# Mutations in a nanobody designed against a PilZ domain-containing protein

The target was a PilZ domain-containing protein from Bacillaceae.

Target sequence: MADERRIEPFRYSFNEPLPGFYNKKLSPNISGPLQVKDISLNGLRFSCDENPDLSMKDEVLLSFIYHKETYSAEGRIIWISSDNRTMTCGVNVFMFPESLRNEIYRLGESLNKNKNFI

Starting nanobody, numbered sequentially rather than by an antibody scheme: QVQLVESGGGLVQAGGSLRLSCAASESLSSNYFMGWFRQAPGPEREFVATIVWSNGSTYYRNSVKGRFTISRDNAKNTVYLQMNNMKPEDTAVYYCAAIRFAISSADKPKQYWGQGTQVTVSS

Modelled complex:
Amino acid sequence: MADERRIEPFRYSFNEPLPGFYNKKLSPNISGPLQVKDISLNGLRFSCDENPDLSMKDEVLLSFIYHKETYSAEGRIIWISSDNRTMTCGVNVFMFPESLRNEIYRLGESLNKNKNFI
Amino acid sequence: QVQLVESGGGLVQAGGSLRLSCAASESLSSNYFMGWFRQAPGPEREFVATIVWSNGSTYYRNSVKGRFTISRDNAKNTVYLQMNNMKPEDTAVYYCAAIRFAISSADKPKQYWGQGTQVTVSS
């Protein structure tokens, strides 16, 4: 496919990537550690060691730590980029837990508010 | 319920070394990772290093790469943090964590924390 267009809301990039873990929903033994790079209301981007058993359209369960809290989310991998034994994956998240969704809203409000406009 | 006991903190001069240990009260299953987080004066606990319990893969905060090494001893249910070439900015309370990741949609991740050990690096 020559063109894949995605409408993204604001995207919050973490200064230090968040540690976490993935597994494939239908094959939970296919799993590994990840680092969450950024997050939005629609999804997240993570990196991990290259794993040939992790592919486009795979459904995944993601677990990660933000500050002292552990969150999980389900989604589908919508793109993969590989570079020197590292994979970066974009995930369309089906549903964030309520507590995480609230935190994403708070992060987005602080970035998206333009209090200079009337 | 997993209990974690840290040891090895203390005072060290800049450029010096310390080794932290953290023993878990029971054997950990393959769906755990263990690691170290730290908290300086301020609101947030920050990631330092983690190790995947099943395969030993390690991850580090960028500012500690090349200076700190996380390792494990599965027989002792223990994780170690070797901290070399320490800097004043490494001064913090260091917390051991054991984190069980979720393996199904009906599962929730769980986390267990130690009580923390003070590390102070003097100039």
């Amino acid at each position: 496919m020559a063109d894949e267009r995605r409408i993204e809301p604001f995207r919050y990039s973490f200064n230090e990537p968040l540690p976490g873990f993935y597994n494939k929903k239908l094959s939970p033994n296919i799993s590994g550690p990840l680092q969450v790079k950024d997050i939005s209301l629609n999804g997240l981007r993570f990196s991990c060691d290259e794993n040939p058993d992790l592919s486009m359209k795979d459904e995944v369960l993601l677990s990660f730590i933000y500050h002292k809290e552990t969150y999980s989310a389900e989604g589908r991998i919508i793109w993969i980029s590989s570079d020197n034994r590292t994979m970066t994956c974009g995930v369309n998240v089906f549903m964030f837990p309520e507590s995480l969704r609230n935190e994403i809203y708070r992060l987005g409000e602080s970035l998206n508010k333009n209090k200079n406009f009337i | 319920q997993v209990q974690l006991v840290e040891s090895g903190g203390g005072l060290v001069q800049a450029g010096g070394s310390l080794r932290l240990s953290c023993a878990a009260s029971e054997s950990l299953s393959s769906n755990y990772f263990m690691g170290w987080f730290r908290q300086a004066p301020g609101p947030e606990r920050e990631f330092v290093a983690t190790i995947v319990w099943s395969n030993g893969s390690t991850y580090y905060r960028n500012s500690v790469k090349g200076r700190f090494t996380i390792s494990r001893d599965n027989a002792k249910n223990t994780v170690y943090l070797q901290m070399n070439n320490m800097k004043p900015e490494d001064t913090a309370v260091y917390y051991c964590a054991a984190i069980r990741f979720a393996i199904s949609s009906a599962d929730k991740p769980k986390q267990y924390w130690g009580q923390g050990t003070q590390v102070t690096v003097s100039s």

Every structure and outcome described here was computed, and none was measured.

Trial 1. Q111V replaced a CDR3 glutamine that hydrogen-bonded to the target's Thr70 and to the backbone of its Lys68. The mutation was predicted to be very helpful, and this design became the parent. Val111 gave up those bonds and rested against target Ile65 and Thr70. Binder Pro109 gained contact with target Ser63 and a backbone hydrogen bond to Thr70, while binder Trp113 reached target Ile65. Binder Phe33 lost that isoleucine, and binder Glu44 lost its hydrogen bond to target His67. A compact nonpolar side chain probably let this end of CDR3 settle against the target's strands.

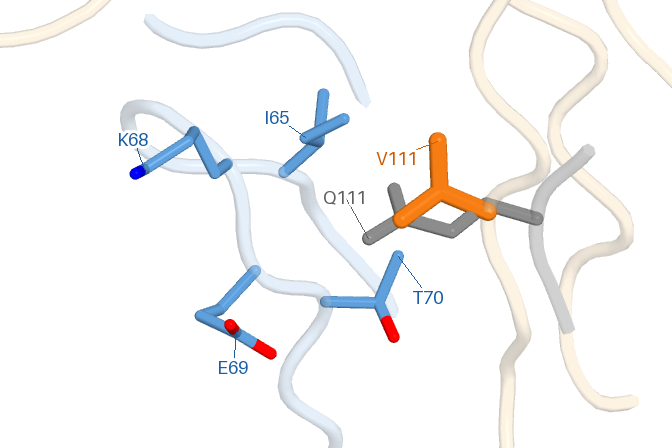
Q111V, with the old side chain in gray, the new one in orange and target Ile65, Lys68, Glu69 and Thr70 in blue. The close-ups each come from a single predicted structure, whose polar contacts are dashed; the text goes by what most predictions agree on, which may be fewer bonds.

Trial 2. W53L shrank a CDR2 tryptophan that had no persistent contact with the target. The change was predicted to be harmless but brought no gain, so the parent stayed. Leucine made no lasting contact either, which suggested that the position contributed little to the interface.

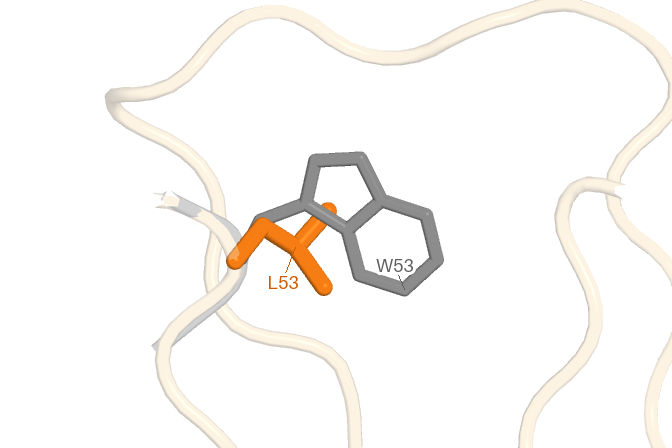
W53L, with no target residue near enough to be drawn.

Trial 3. A102G removed the methyl group of a CDR3 alanine that touched target Leu61 and formed backbone hydrogen bonds to Asn23 and Ser63. This was expected to hurt and was dropped. Gly102 kept only the bond to target Asn23, and binder Val111 and Trp113 both lost target Ile65. Glycine's flexibility, together with the missing methyl contact, may have loosened the loop.

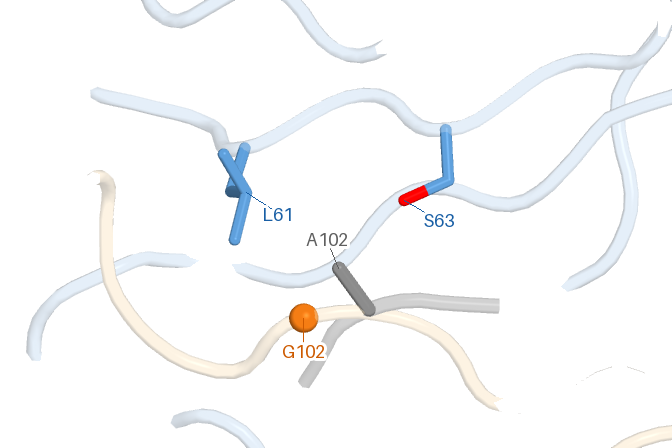
A102G beside target Leu61 and Ser63.

Trial 4. P109L altered a CDR3 proline that lay across target Ser63, Thr70, Tyr71 and Ser72, with a backbone hydrogen bond to Thr70. Predicted to be harmful, it was not kept. Leucine reached the same residues but lacked the hydrogen bond. The proline ring restricts the backbone and plausibly held it in the geometry that bond required.

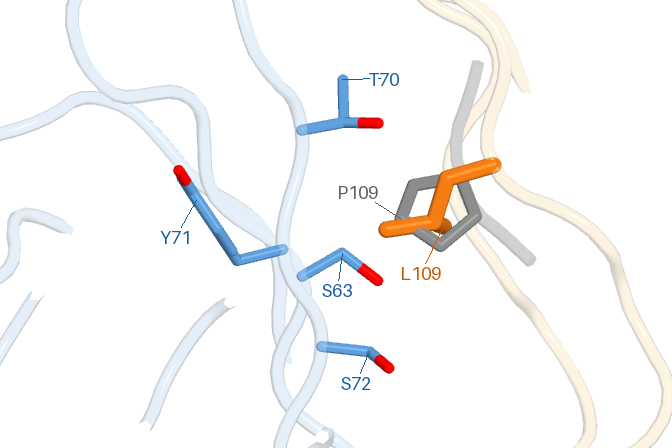
P109L with target Ser63, Thr70, Tyr71 and Ser72.

Trial 5. Y59E put an acid in place of a CDR2 tyrosine that leaned on target Pro33. It was expected neither to help nor to hurt, and tyrosine remained. Glu59 still touched the proline but sat near the like charge of target Asp49. Any repulsion was apparently small, perhaps because water screened it.

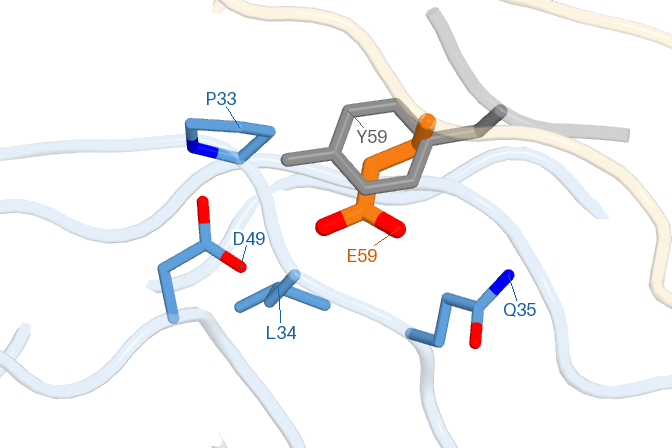
Y59E near target Pro33, Leu34, Gln35 and Asp49.

Trial 6. V111W enlarged the CDR3 valine that contacted target Ile65 and Thr70. The mutation was predicted to be very harmful and was discarded. Tryptophan retained both partners, extended to target Lys68 and Glu69, and hydrogen-bonded to Thr70. However, binder Arg45, Ile99 and Ala102 lost contact with target Lys68, Ile65 and Leu61, respectively. The bulky ring seemed to gain local contacts at the expense of the wider fit.

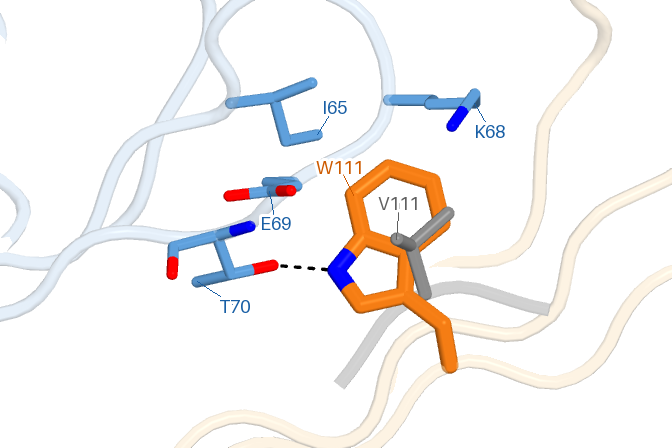
V111W among target Ile65, Lys68, Glu69 and Thr70.

Trial 7. T50I changed a CDR2 threonine that only grazed target Pro19. It was predicted to be harmless, without enough benefit to replace the parent. Isoleucine made fuller contact with the proline, but this small nonpolar addition appeared to count for little.

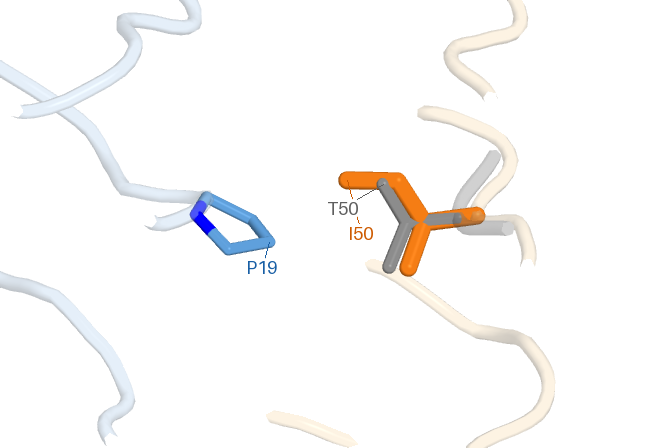
T50I next to target Pro19.

Trial 8. V52A trimmed a CDR2 valine that sat against target Pro33. The mutation was expected to help and joined Q111V in the parent. Alanine preserved the proline contact, while binder Asn31, Phe33 and Asn62 gained contacts with target Phe21, Pro19 and Glu16, respectively. The smaller side chain may have allowed the surrounding surface to approach the target more closely.

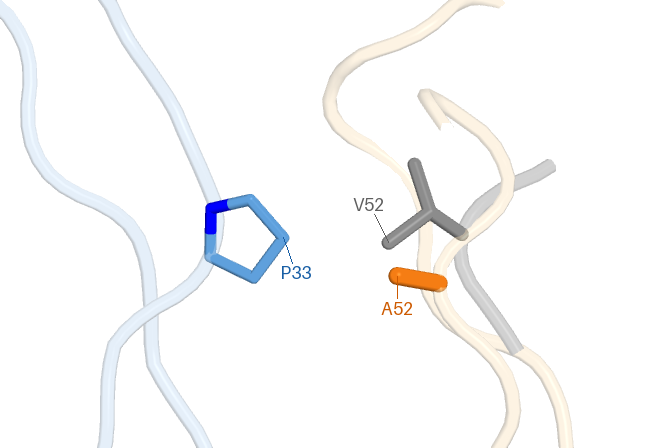
V52A beside target Pro33.

Trial 9. S54F introduced an aromatic ring at a CDR2 serine that lightly brushed target Phe21 and Pro33. The predicted effect was neutral, leaving the parent unchanged. Phe54 spread over target Phe21, Ser31, Gly32 and Pro33, and binder Glu44 regained its hydrogen bond to target His67. Binder Tyr59 lost target Pro33, so gains and losses may have offset each other.

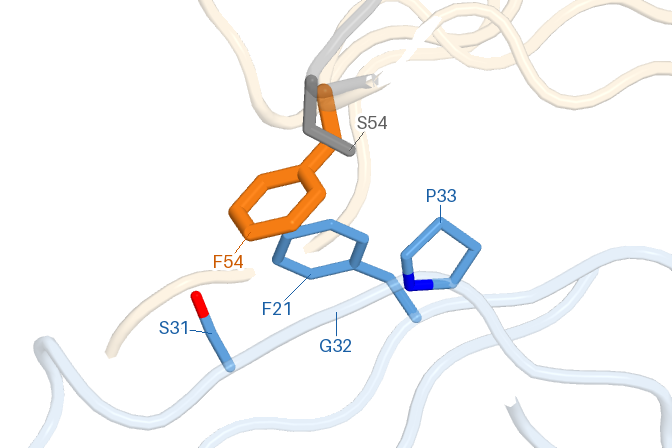
S54F with target Phe21, Ser31, Gly32 and Pro33.

Trial 10. F33Q placed an amide where a CDR1 phenylalanine had contacted target Pro19 and Pro33. It was predicted to be helpful, making Q111V+V52A+F33Q the parent. Gln33 traded the ring's contacts for a hydrogen bond to the backbone of target Gly20, and binder Ser57 gained one to target Asp49. Because glycine has no side chain to cover its backbone, this part of the strand probably suited a polar partner.

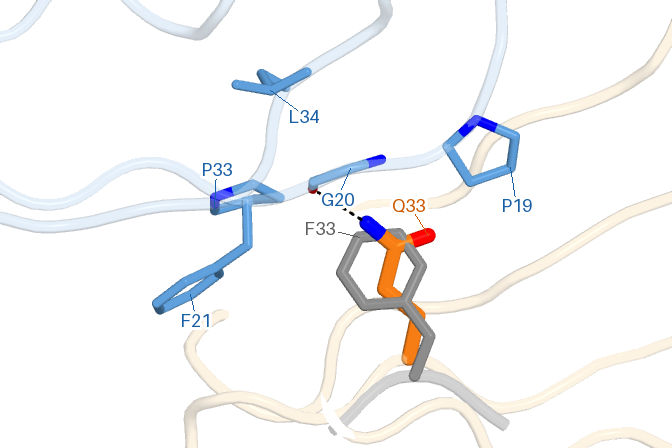
F33Q near target Pro19, Gly20, Phe21, Pro33 and Leu34.

Trial 11. F101L replaced the CDR3 phenylalanine that spanned target Pro19, Gly20, Phe21, Ser63 and Phe64. This was expected to hurt badly, and the parent was retained. Leucine held only target Phe21, and the nanobody shifted on the target. Some new contacts formed, but binder Gln33 and Arg45 lost their hydrogen bonds to target Gly20 and His67. The broad, flat ring likely seated the binder across these strands in a way that a shorter, branched side chain could not.

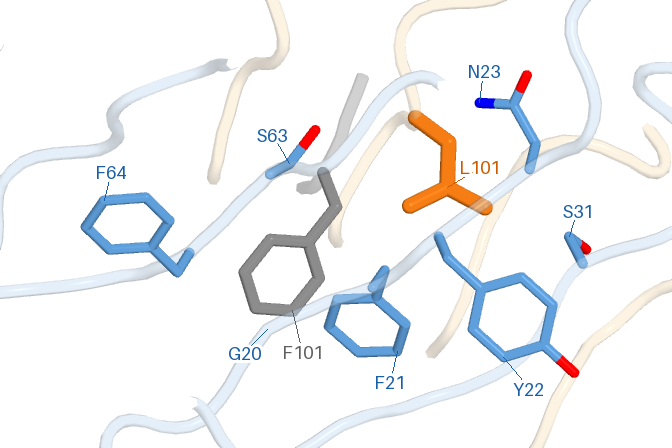
F101L with nearby target residues, including Gly20, Phe21, Ser63 and Phe64.

Trial 12. V111M lengthened the CDR3 side chain lying on target Ile65 and Thr70. The substitution was predicted to be very harmful and was rejected. Methionine touched the same residues, and binder Phe101 gained target Ile65. Binder Trp113 lost that isoleucine, however, and the salt bridge between binder Arg61 and target Glu16 disappeared. Taken with glutamine and tryptophan, this suggested that the site required a short side chain, and that nonpolar character alone was insufficient.

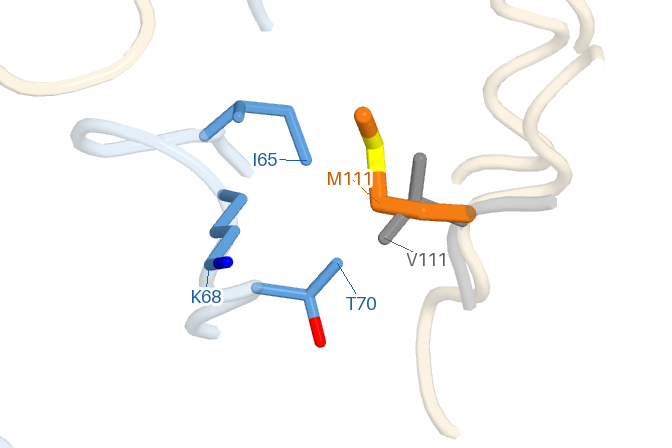
V111M beside target Ile65, Lys68 and Thr70.

Trial 13. I103L moved the branch point of a CDR3 side chain in marginal contact with target Phe21, Asn23, Pro28 and Leu61. It was predicted to be harmless but no improvement, and was not adopted. Leucine skimmed the same residues, as might be anticipated for so similar a side chain. Binder Ser57 lost its hydrogen bond to target Asp49 at no evident cost.

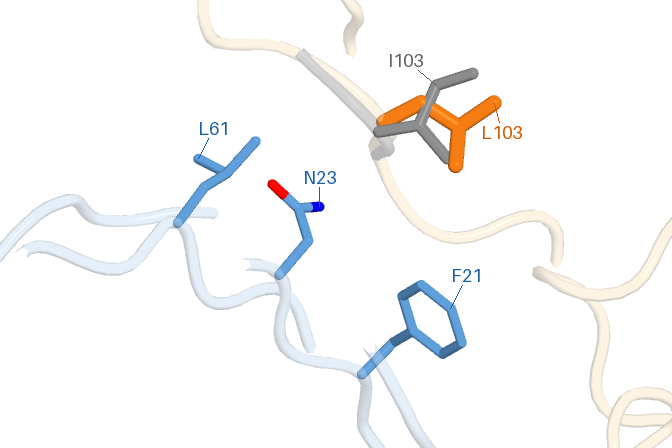
I103L near target Phe21, Asn23 and Leu61.

Trial 14. K110F exchanged a CDR3 lysine, which scarcely reached target Thr70, for an aromatic residue. Neither help nor harm was predicted, and lysine stayed. Phenylalanine was just as peripheral, suggesting that the target was indifferent to charge here. The bond between binder Ser57 and target Asp49 again disappeared.

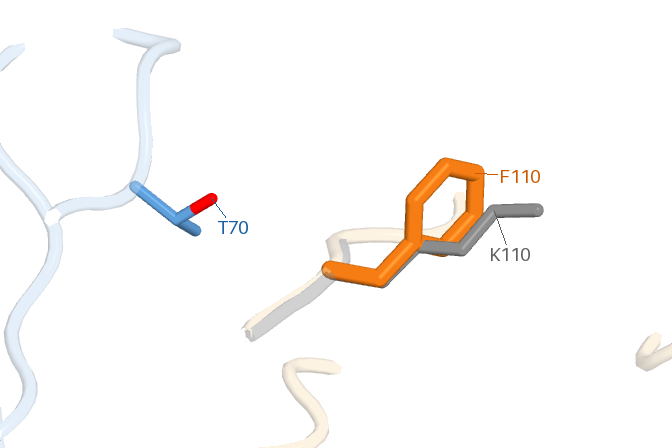
K110F next to target Thr70.

Trial 15. I103S put a small polar residue in place of the CDR3 isoleucine bordering target Phe21, Asn23, Pro28 and Leu61. The mutation was expected to make no appreciable difference and was left out. Serine no longer reached target Phe21, and binder Ala102 lost its backbone hydrogen bond to target Asn23. Neither that bond nor bulk at position 103 appeared essential.

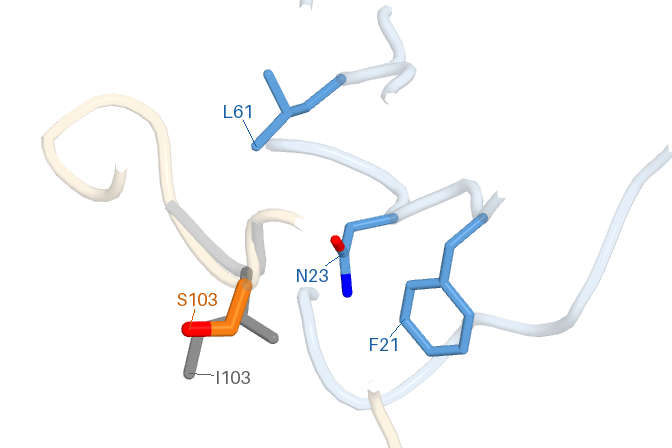
I103S with target Phe21, Asn23 and Leu61.

Trial 16. F101M substituted a flexible chain for the CDR3 ring covering target Pro19, Gly20, Phe21, Ser63 and Phe64. It was predicted to be harmful, so phenylalanine remained. Methionine kept target Gly20, Phe21 and Ser63 but lost Pro19 and Phe64. Its longer reach may explain why it fared better than leucine while still falling short of the ring.

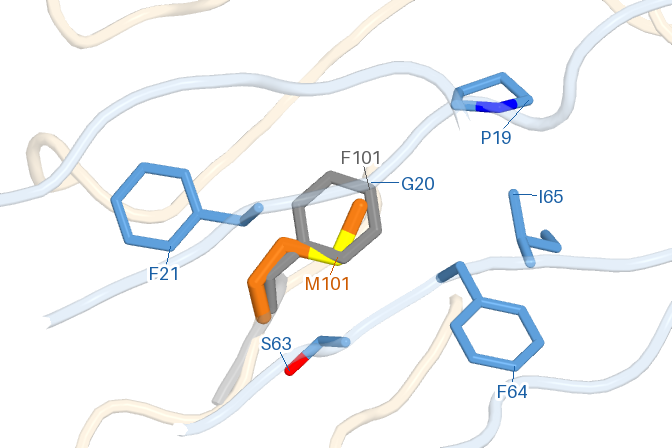
F101M among target Pro19, Gly20, Phe21, Ser63, Phe64 and Ile65.

The best design was F33Q+V52A+Q111V. Together, these mutations were predicted to be very helpful relative to the starting nanobody, and the interface was modelled with confidence.

Final sequence: QVQLVESGGGLVQAGGSLRLSCAASESLSSNYQMGWFRQAPGPEREFVATIAWSNGSTYYRNSVKGRFTISRDNAKNTVYLQMNNMKPEDTAVYYCAAIRFAISSADKPKVYWGQGTQVTVSS

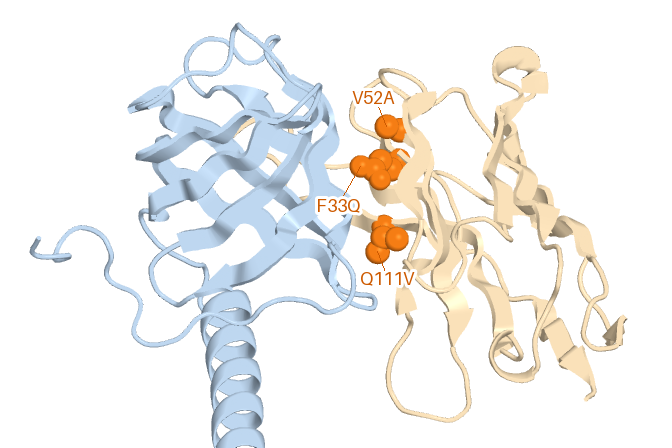
The final complex, with the target in pale blue, the binder in pale orange and the side chains of F33Q+V52A+Q111V as orange spheres.

Against this target, the predictions favored a closely fitted CDR3. It carried an aromatic ring at binder position 101 over the target's Gly20 and Phe21, alanine rather than glycine at 102, proline at 109 beside target Thr70, and a short, branched valine at 111 against target Ile65. Outside CDR3, they favored a small residue at binder position 52 facing target Pro33, and a glutamine at binder position 33 to bond with the backbone of target Gly20. Framework residues, including Phe37, Arg45, Phe47, Arg61 and Trp113, also contacted the target but were not varied. The substitutions tried at binder positions 50, 53, 54, 59, 103 and 110 made little difference, even when they added contacts. The changes the predictions weighed against were losing the ring at 101, lengthening the side chain at 111, and freeing the backbone at 102 or 109.